# Designing a nanobody against a bacterial endonuclease

The target is an endonuclease from Bacteria candidate phyla.

Target sequence: MYYVYVIKSVGEDWYYVGLTNNVNKRLHQHNLAQSTSTKAHSPFKLIYSKSFTDRMSARDYEKFLKIHSNKEKLIKSLQIAEVAKW

Starting nanobody, numbered sequentially along the chain: EVQLLESGGGLVQPGGSLRLSCAASGRGSIFIIQAWFRQAPGKERELVSEIDVLDFIRYADSVKGRFTISRDNSKNTLYLQMNSLKPEDTAVYYCNASPWRSGQEYKYWGQGTLVTVSS

Backbone model:
């Protein structure tokens, strides 16, 4: 099982998209500043994940989500949904 | 709260078509993911199709080319067009919607609509 995930820096308006087979382990690595690409922005919280049965489908979605307009639209939709639950 | 109401199920012959609808009502009907699931007798519930807020669509391999998911946001309604129906498609079909997503967020489910494909 493969996952495309989005994490948000707790202290900043900064977001990261990644691919992993274990979201909990990967989030822990980010929060221990063990990832060069994200260590400057730790700690993080998980705000989105999507599961895939094969790696190529997950990789295709990761590429799709890393396109700036798609990433921004997802982030805005998640923020609106969070507010609407109140 | 959000309420989901499925309709359009019924008895149809193999090769026939049905269109399922799922009307959403209630406060804050903003969905990150909307989906159709089905459960056949004696089997686990399985994903049939989903569409996310970015219009990214997935289908189960068993329905690709025969089923089409769509939605009309002005009517808060999710659709599943089912063509070339087979006896193996017989199941209760459930609408599902998620207003936000994290690993353990609540999802809304409809009551289900029965689809029977029989000669």
């Amino acid at each position: 099982m493969y996952y495309v995930y989005v994490i948000k820096s707790v202290g900043e308006d900064w977001y990261y998209v990644g691919l992993t087979n274990n979201v909990n382990k990967r989030l822990h690595q980010h929060n221990l500043a063990q990832s060069t690409s994200t260590k400057a922005h730790s700690p993080f919280k998980l705000i989105y994940s999507k599961s895939f049965t094969d790696r190529m489908s997950a990789r295709d979605y990761e590429k799709f989500l890393k396109i700036h307009s798609n990433k921004e639209k997802l982030i805005k939709s998640l923020q609106i949904a969070e507010v609407a639950k109140w | 709260e959000v309420q989901l109401l499925e309709s359009g199920g019924g008895l149809v012959q193999p090769g026939g078509s049905l269109r399922l609808s799922c009307a959403a009502s209630g406060r804050g009907s903003i969905f990150i993911i909307q989906a159709w699931f089905r459960q056949a007798p004696g089997k686990e519930r399985e994903l049939v199709s989903e569409i996310d807020v970015l219009d990214f669509i997935r289908y189960a391999d068993s329905v690709k080319g025969r089923f089409t998911i769509s939605r009309d946001n002005s009517k808060n309604t999710l659709y599943l067009q089912m063509n070339s129906l087979k006896p193996e498609d017989t199941a209760v079909y459930y609408c599902n919607a998620s207003p936000w997503r994290s690993g353990q967020e609540y999802k809304y489910w409809g009551q289900g609509t029965l689809v029977t494909v029989s000669s």

Every structure here is computed, and every statement about binding is a prediction from those structures, not a measurement.

## Candidate 1

With the starting nanobody as our baseline, what does L54F in CDR2 do?

Prediction: Binding is expected to be weaker. Binder L54 nestles among the target's helical residues F64, N70, K73 and L74. The variant cannot be placed reliably, perhaps because a rigid ring fits poorly there.

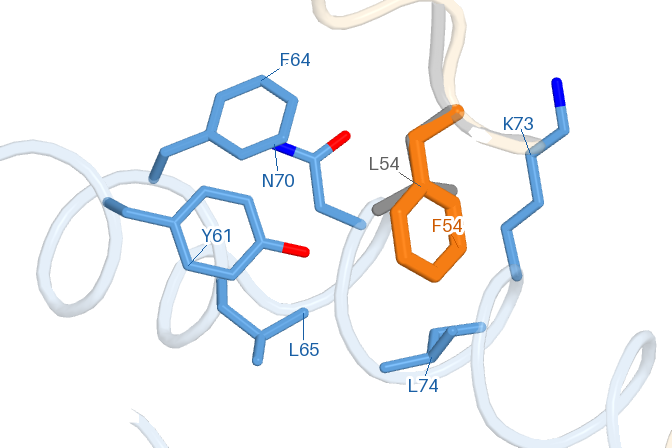
L54F overlaid on the earlier pose near target F64, N70, K73 and L74, with the old side chain gray, the new one orange and target residues blue. Throughout, dashed lines are the polar contacts of just the one model drawn; the discussion ignores those that don't recur across predictions.

## Candidate 2

What happens with F31V in CDR1?

Prediction: A large gain, making this the baseline. Binder F31 has no consistent partner, whereas valine reaches target W86, as binder V2 and P99 now do too. The smaller side chain may let the target's terminal tryptophan settle against the nanobody.

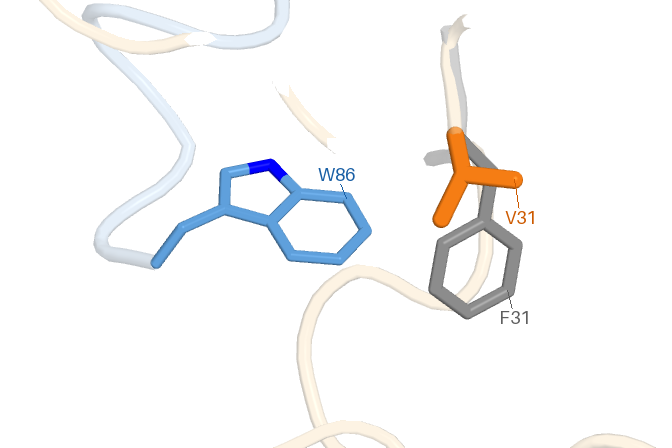
F31V beside target W86.

## Candidate 3

How do R27G and I30L in CDR1 fare with V53W and L54F in CDR2?

Prediction: Binding is predicted to be far weaker. Binder R27 sits near the like-charged target K85, I30 grazes target W86, and V53 and L54 lie against target helices. No dependable pose emerges. Two added rings may crowd the helices, though their share is unknown.

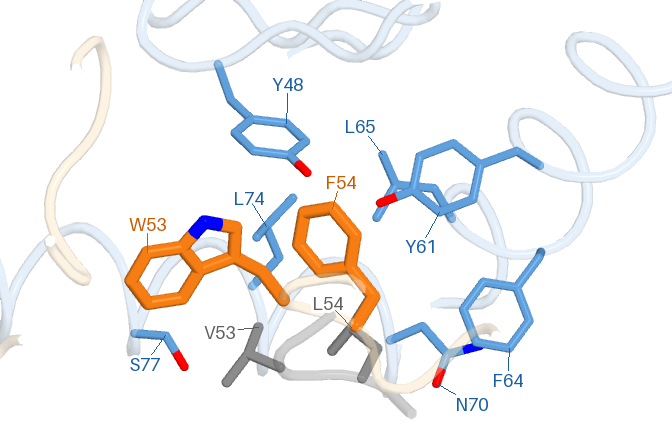
L54F and V53W overlaid on the earlier pose near target Y48, F64, L74 and S77.

## Candidate 4

What about F56Y and R58I in CDR2, plus R101L in CDR3?

Prediction: A large loss. Binder Y56 keeps target Y61 and F64, but I58 gives up arginine's hydrogen bond to the target S51 backbone, and position 101 shifts from target W86 to K85. Binder D52 also loses its salt bridge to target K50, which may contribute.

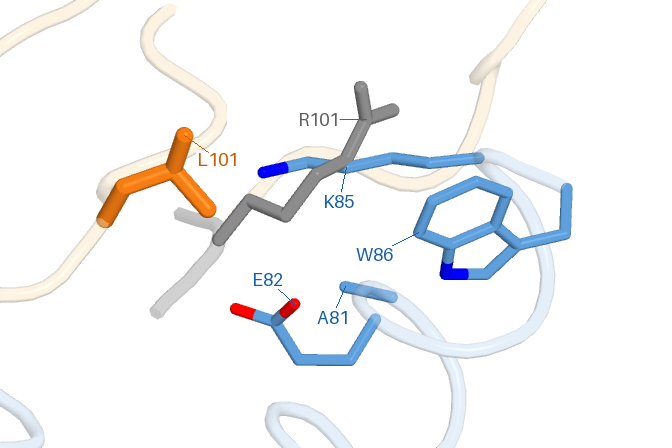
R101L with target A81, E82, K85 and W86.

## Candidate 5

Do G28P and I33T in CDR1, with P99I in CDR3, change the picture?

Prediction: This scores above the baseline and replaces it. Binder G28 only brushes target W86, while proline rests on both K85 and W86 and may stiffen the loop. Positions 33 and 99 keep their partners, and no single substitution can take the credit.

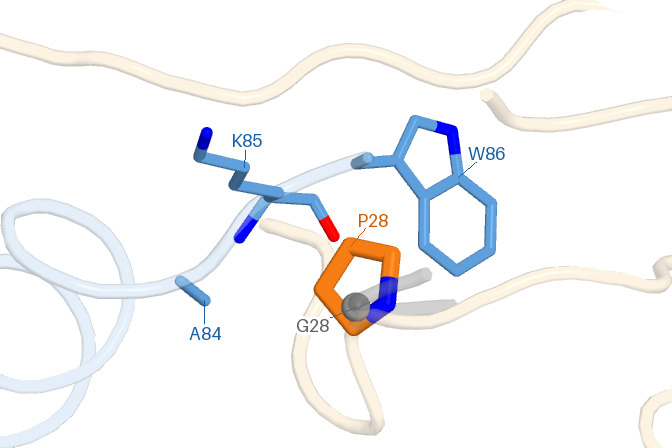
G28P with target A84, K85 and W86.

## Candidate 6

Where do I32M (CDR1), F56Y (CDR2), R101L and Q104R (CDR3) lead?

Prediction: A stronger binder is expected, and all four carry forward. Flexible binder M32 adds target L74 to isoleucine's Y48, S77 and L78. Binder L101 trades hydrogen bonds to the target backbone for nonpolar contact with A81 and K85. Y56 keeps its partners, and R104 has no steady one. F56Y and R101L also appear in candidate 4, so context evidently matters.

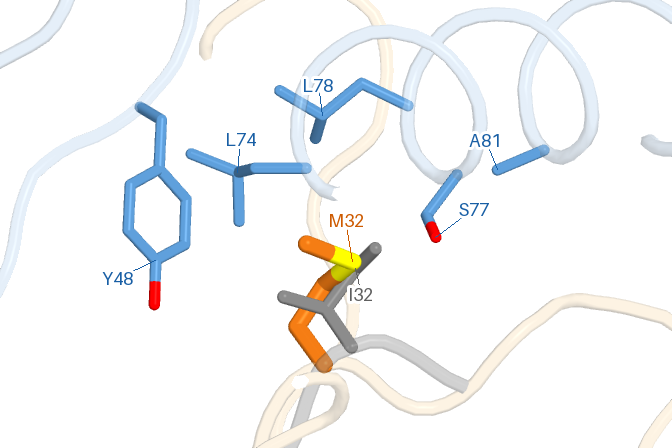
I32M among target Y48, L74, S77, L78 and A81.

## Candidate 7

What follows from reversing a CDR2 charge with E50R?

Prediction: The substitution is predicted to be very harmful. Binder E50 forms a salt bridge with K50 on a target strand. Arginine puts positive beside positive, and its new hydrogen bond to the target S51 backbone apparently cannot compensate.

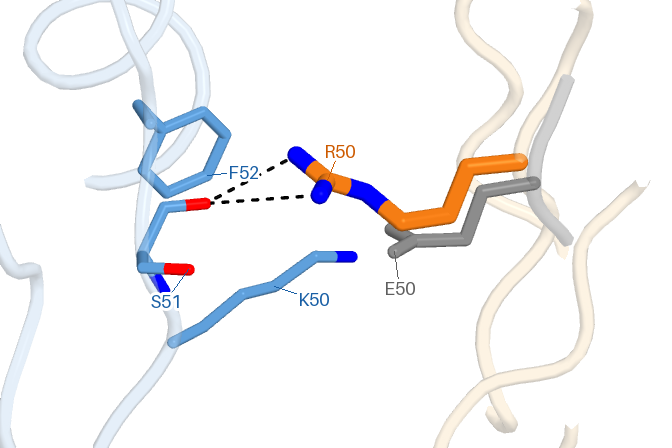
E50R with target K50, S51 and F52.

## Candidate 8

How does the combination P28N, Y56R, R58G and L101V, spanning all three CDRs, compare?

Prediction: It scores far below the baseline. Binder R56 keeps target F64 but loses Y61, and G58 abandons target S51 and F52. Binder N28 and V101 turn to target W86. Thinner coverage of the target's aromatic residues is a plausible cost.

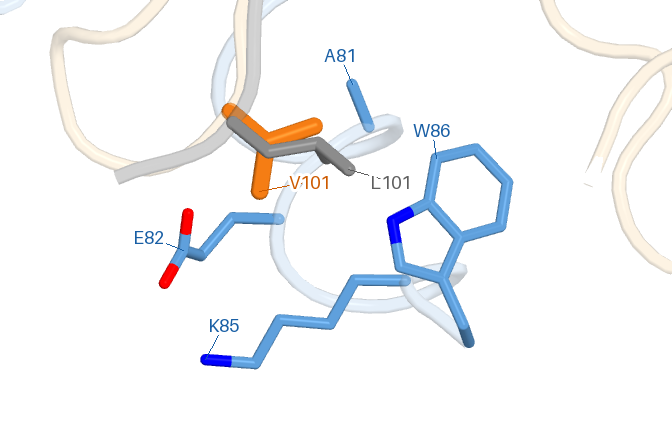
L101V with target A81, E82, K85 and W86.

## Candidate 9

What if P28A (CDR1) and Y56R (CDR2) accompany W100L and G103R (CDR3)?

Prediction: Much weaker binding is expected. In the baseline, binder Y56 meets target Y61 and F64, W100 covers the target strand from I47 to S49, and P28 and G103 make only glancing contact. The variant's pose is uncertain, so blaming the two lost aromatics is an inference.

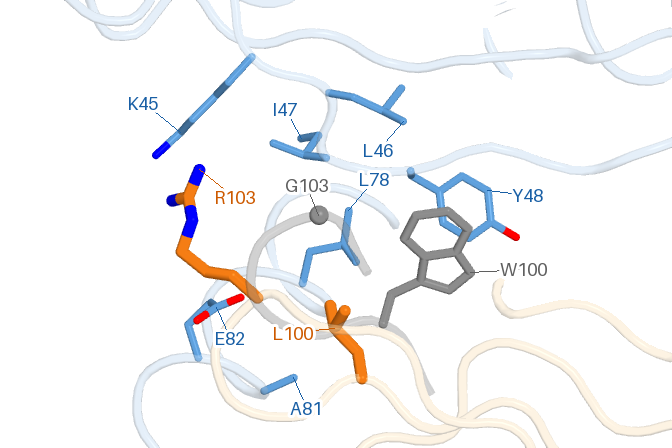
W100L and G103R overlaid on the earlier pose near target L46, I47 and Y48.

## Candidate 10

And S29L and I30S in CDR1, with Y56W and R58I in CDR2?

Prediction: A predicted gain, and the baseline takes all four. Binder W56 spreads over target D60 as well as Y61 and F64. Binder I58 keeps target F52 while removing a positive charge near K50. L29 and S30 contribute little contact, but binder G26 and R27 gain hydrogen bonds to the target backbone at W86 and A81. Any of these could help.

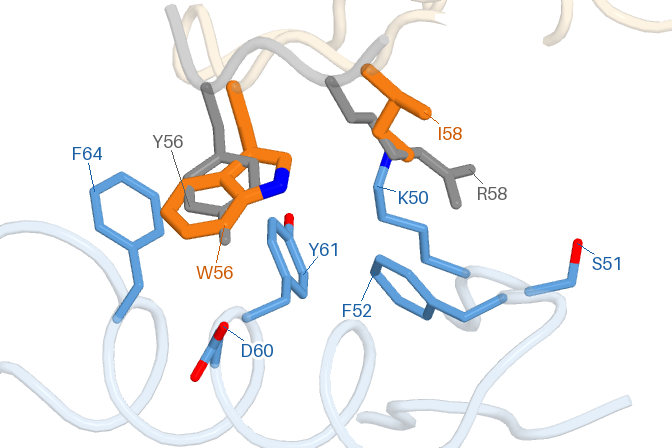
Y56W and R58I with target K50, F52, D60, Y61 and F64.

## Candidate 11

What comes of L54V in CDR2 with L101H and G103N in CDR3?

Prediction: Predicted binding is weaker. Binder V54 exchanges target N70 for Y61 and L65, H101 adds target W86, and N103 hydrogen-bonds to the target L46 backbone. These additions do not explain a loss, though binder G26's broken bond to target W86 might.

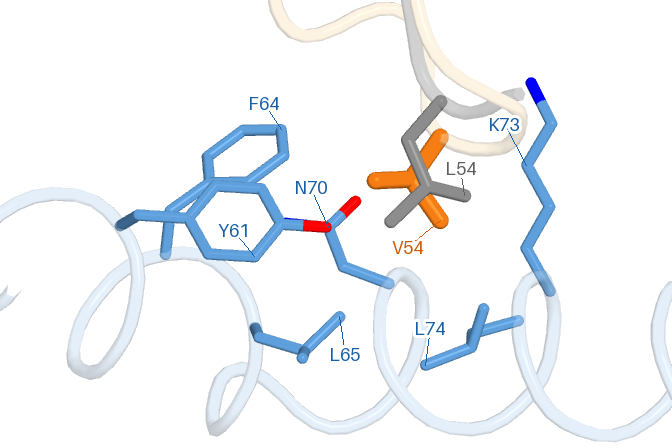
L54V among target Y61, F64, L65, N70, K73 and L74.

## Candidate 12

What is the effect of D52W in CDR2?

Prediction: A large loss. Binder D52 makes a salt bridge to target K50 and a hydrogen bond to target Y61. Tryptophan touches both, plus F52, but supplies neither polar interaction. Charge pairing seems to matter more here than bulk.

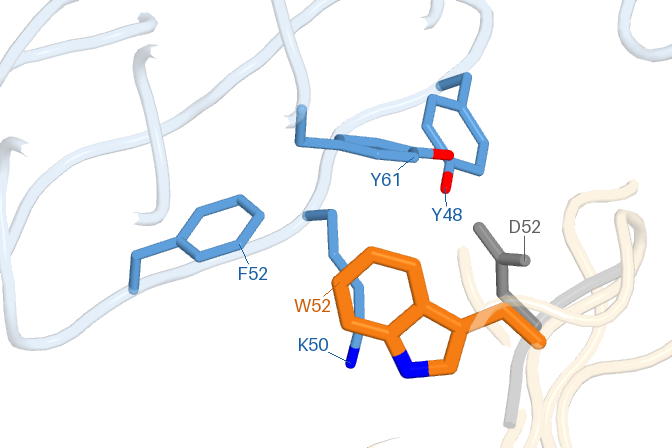
D52W with target Y48, K50, F52 and Y61.

## Candidate 13

How do G26A and R27L (CDR1), V53A (CDR2) and L101P (CDR3) perform together?

Prediction: A far weaker binder is expected. Binder positions 26 and 27 lose their hydrogen bonds to target W86 and A81, and P28 lets go of the target's tail. Binder A53 only skims target S77, while P101 moves from target A81 and E82 to W86. A loosened CDR1 may be part of the cost.

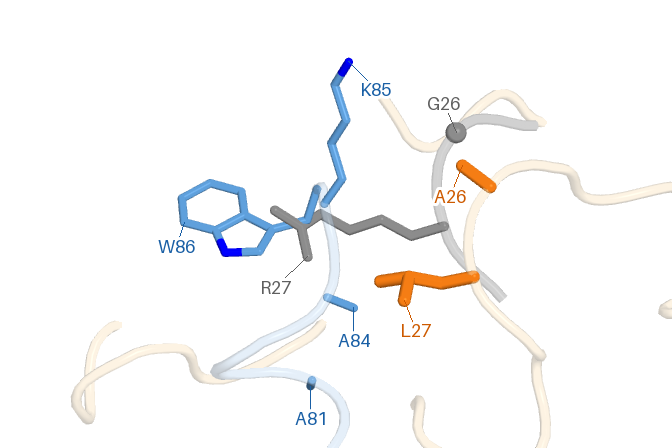
R27L and G26A with target A81, A84, K85 and W86.

## Candidate 14

What about V53F in CDR2 alongside I99F, S102L and G103N in CDR3?

Prediction: The set is predicted to be very harmful. Binder F53 adds target Y48 and L74, F99 moves from target A81 to W86, and N103 stays peripheral. L102 loses serine's hydrogen bonds to target E82, and binder G26 loses its bond to target W86. The bulkier residues may displace the loops.

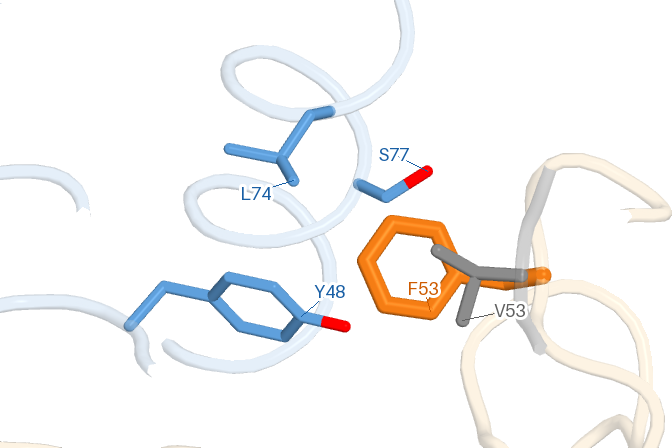
V53F with target Y48, L74 and S77.

## Candidate 15

How do G26L and R27E in CDR1 combine with L54V and I58M in CDR2?

Prediction: They score below the baseline. Binder E27 removes a like charge near target K85 but forms no salt bridge, and positions 26 and 27 lose their hydrogen bonds. V54 shifts as in candidate 11, and M58 only grazes target F52. Binder D55 gains a salt bridge to target K73, apparently too little to compensate.

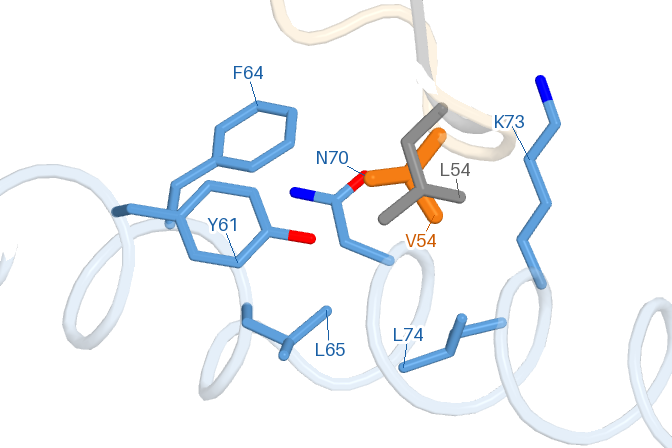
L54V with target Y61, F64, L65, N70, K73 and L74.

## Candidate 16

What does S102G in CDR3 do?

Prediction: It is predicted to be harmless, with no clear gain, so the baseline keeps serine. Glycine drops the side-chain hydrogen bond to target E82 but retains the one from the binder backbone, suggesting that the hydroxyl is dispensable.

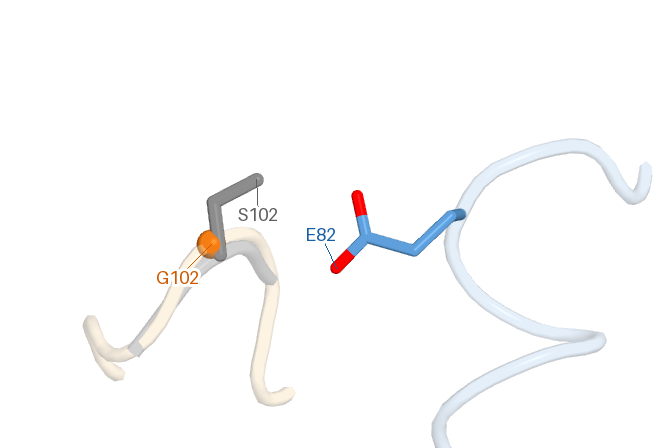
S102G beside target E82.

## Candidate 17

Where do G26V (CDR1), D52F (CDR2) and L101Y (CDR3) take us?

Prediction: Predicted binding is much weaker. Binder F52 replaces polar bonds to target K50 and Y61 with nonpolar contact, echoing candidate 12. Binder V26 touches target W86 without glycine's backbone hydrogen bond, and Y101 adds contact with that same tryptophan.

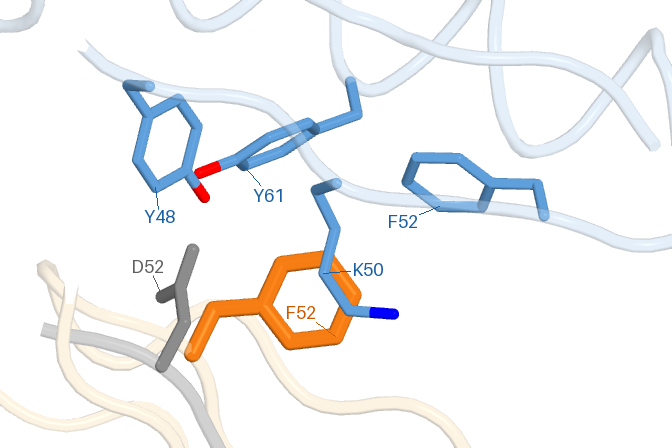
D52F with target Y48, K50, F52 and Y61.

## Candidate 18

What results from D52I in CDR2 with W100N and S102D in CDR3?

Prediction: This scores far below the baseline. Binder I52 cannot salt-bridge to target K50. N100 holds target S49 but uncovers L46 through Y48, and D102 brings a negative charge near target E82. Backbone pairing with target I47 and S49 seemingly cannot offset these changes.

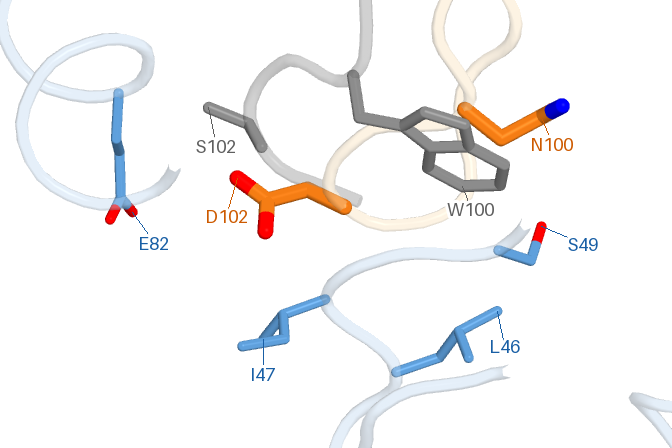
W100N and S102D with target L46, I47, S49 and E82, the old binder overlaid on the new pose.

## What the predictions favor

The best design is candidate 10, which builds on candidates 2, 5 and 6. Its interface is confidently modelled, and its predicted binding is far stronger than the starting nanobody's.

Final sequence: EVQLLESGGGLVQPGGSLRLSCAASGRPLSVMTQAWFRQAPGKERELVSEIDVLDWIIYADSVKGRFTISRDNSKNTLYLQMNSLKPEDTAVYYCNASIWLSGREYKYWGQGTLVTVSS

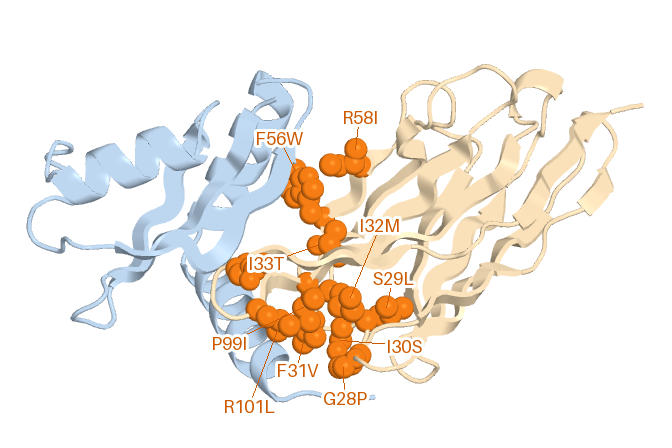
The final complex, with the target pale blue, the binder pale orange and side chains that differ from the start as orange spheres.

The clearest predicted preference is for acidic binder residues, E50 and D52, facing target K50. Beside them, the predictions favor leucine at binder 54 against target F64 and L74, and an aromatic at 56 over target Y61 and F64. The final design also sets binder I58 on target F52 and W100 along the target strand L46 to S49, though neither is tested alone.

At the target's C-terminal end, binder 31 favors valine over phenylalanine. Binder G26, R27 and P28 hold this end through hydrogen bonds to the target backbone and close nonpolar contact, although that evidence comes from combined substitutions. Binder 102 can be serine or glycine.

The predictions argue against a positive charge at binder 50, hydrophobic replacements at 52, a ring at 54 and, less certainly, bulk at 53 or any side chain at 26. Against this target, extra contact seldom appears to repay a lost salt bridge or backbone hydrogen bond.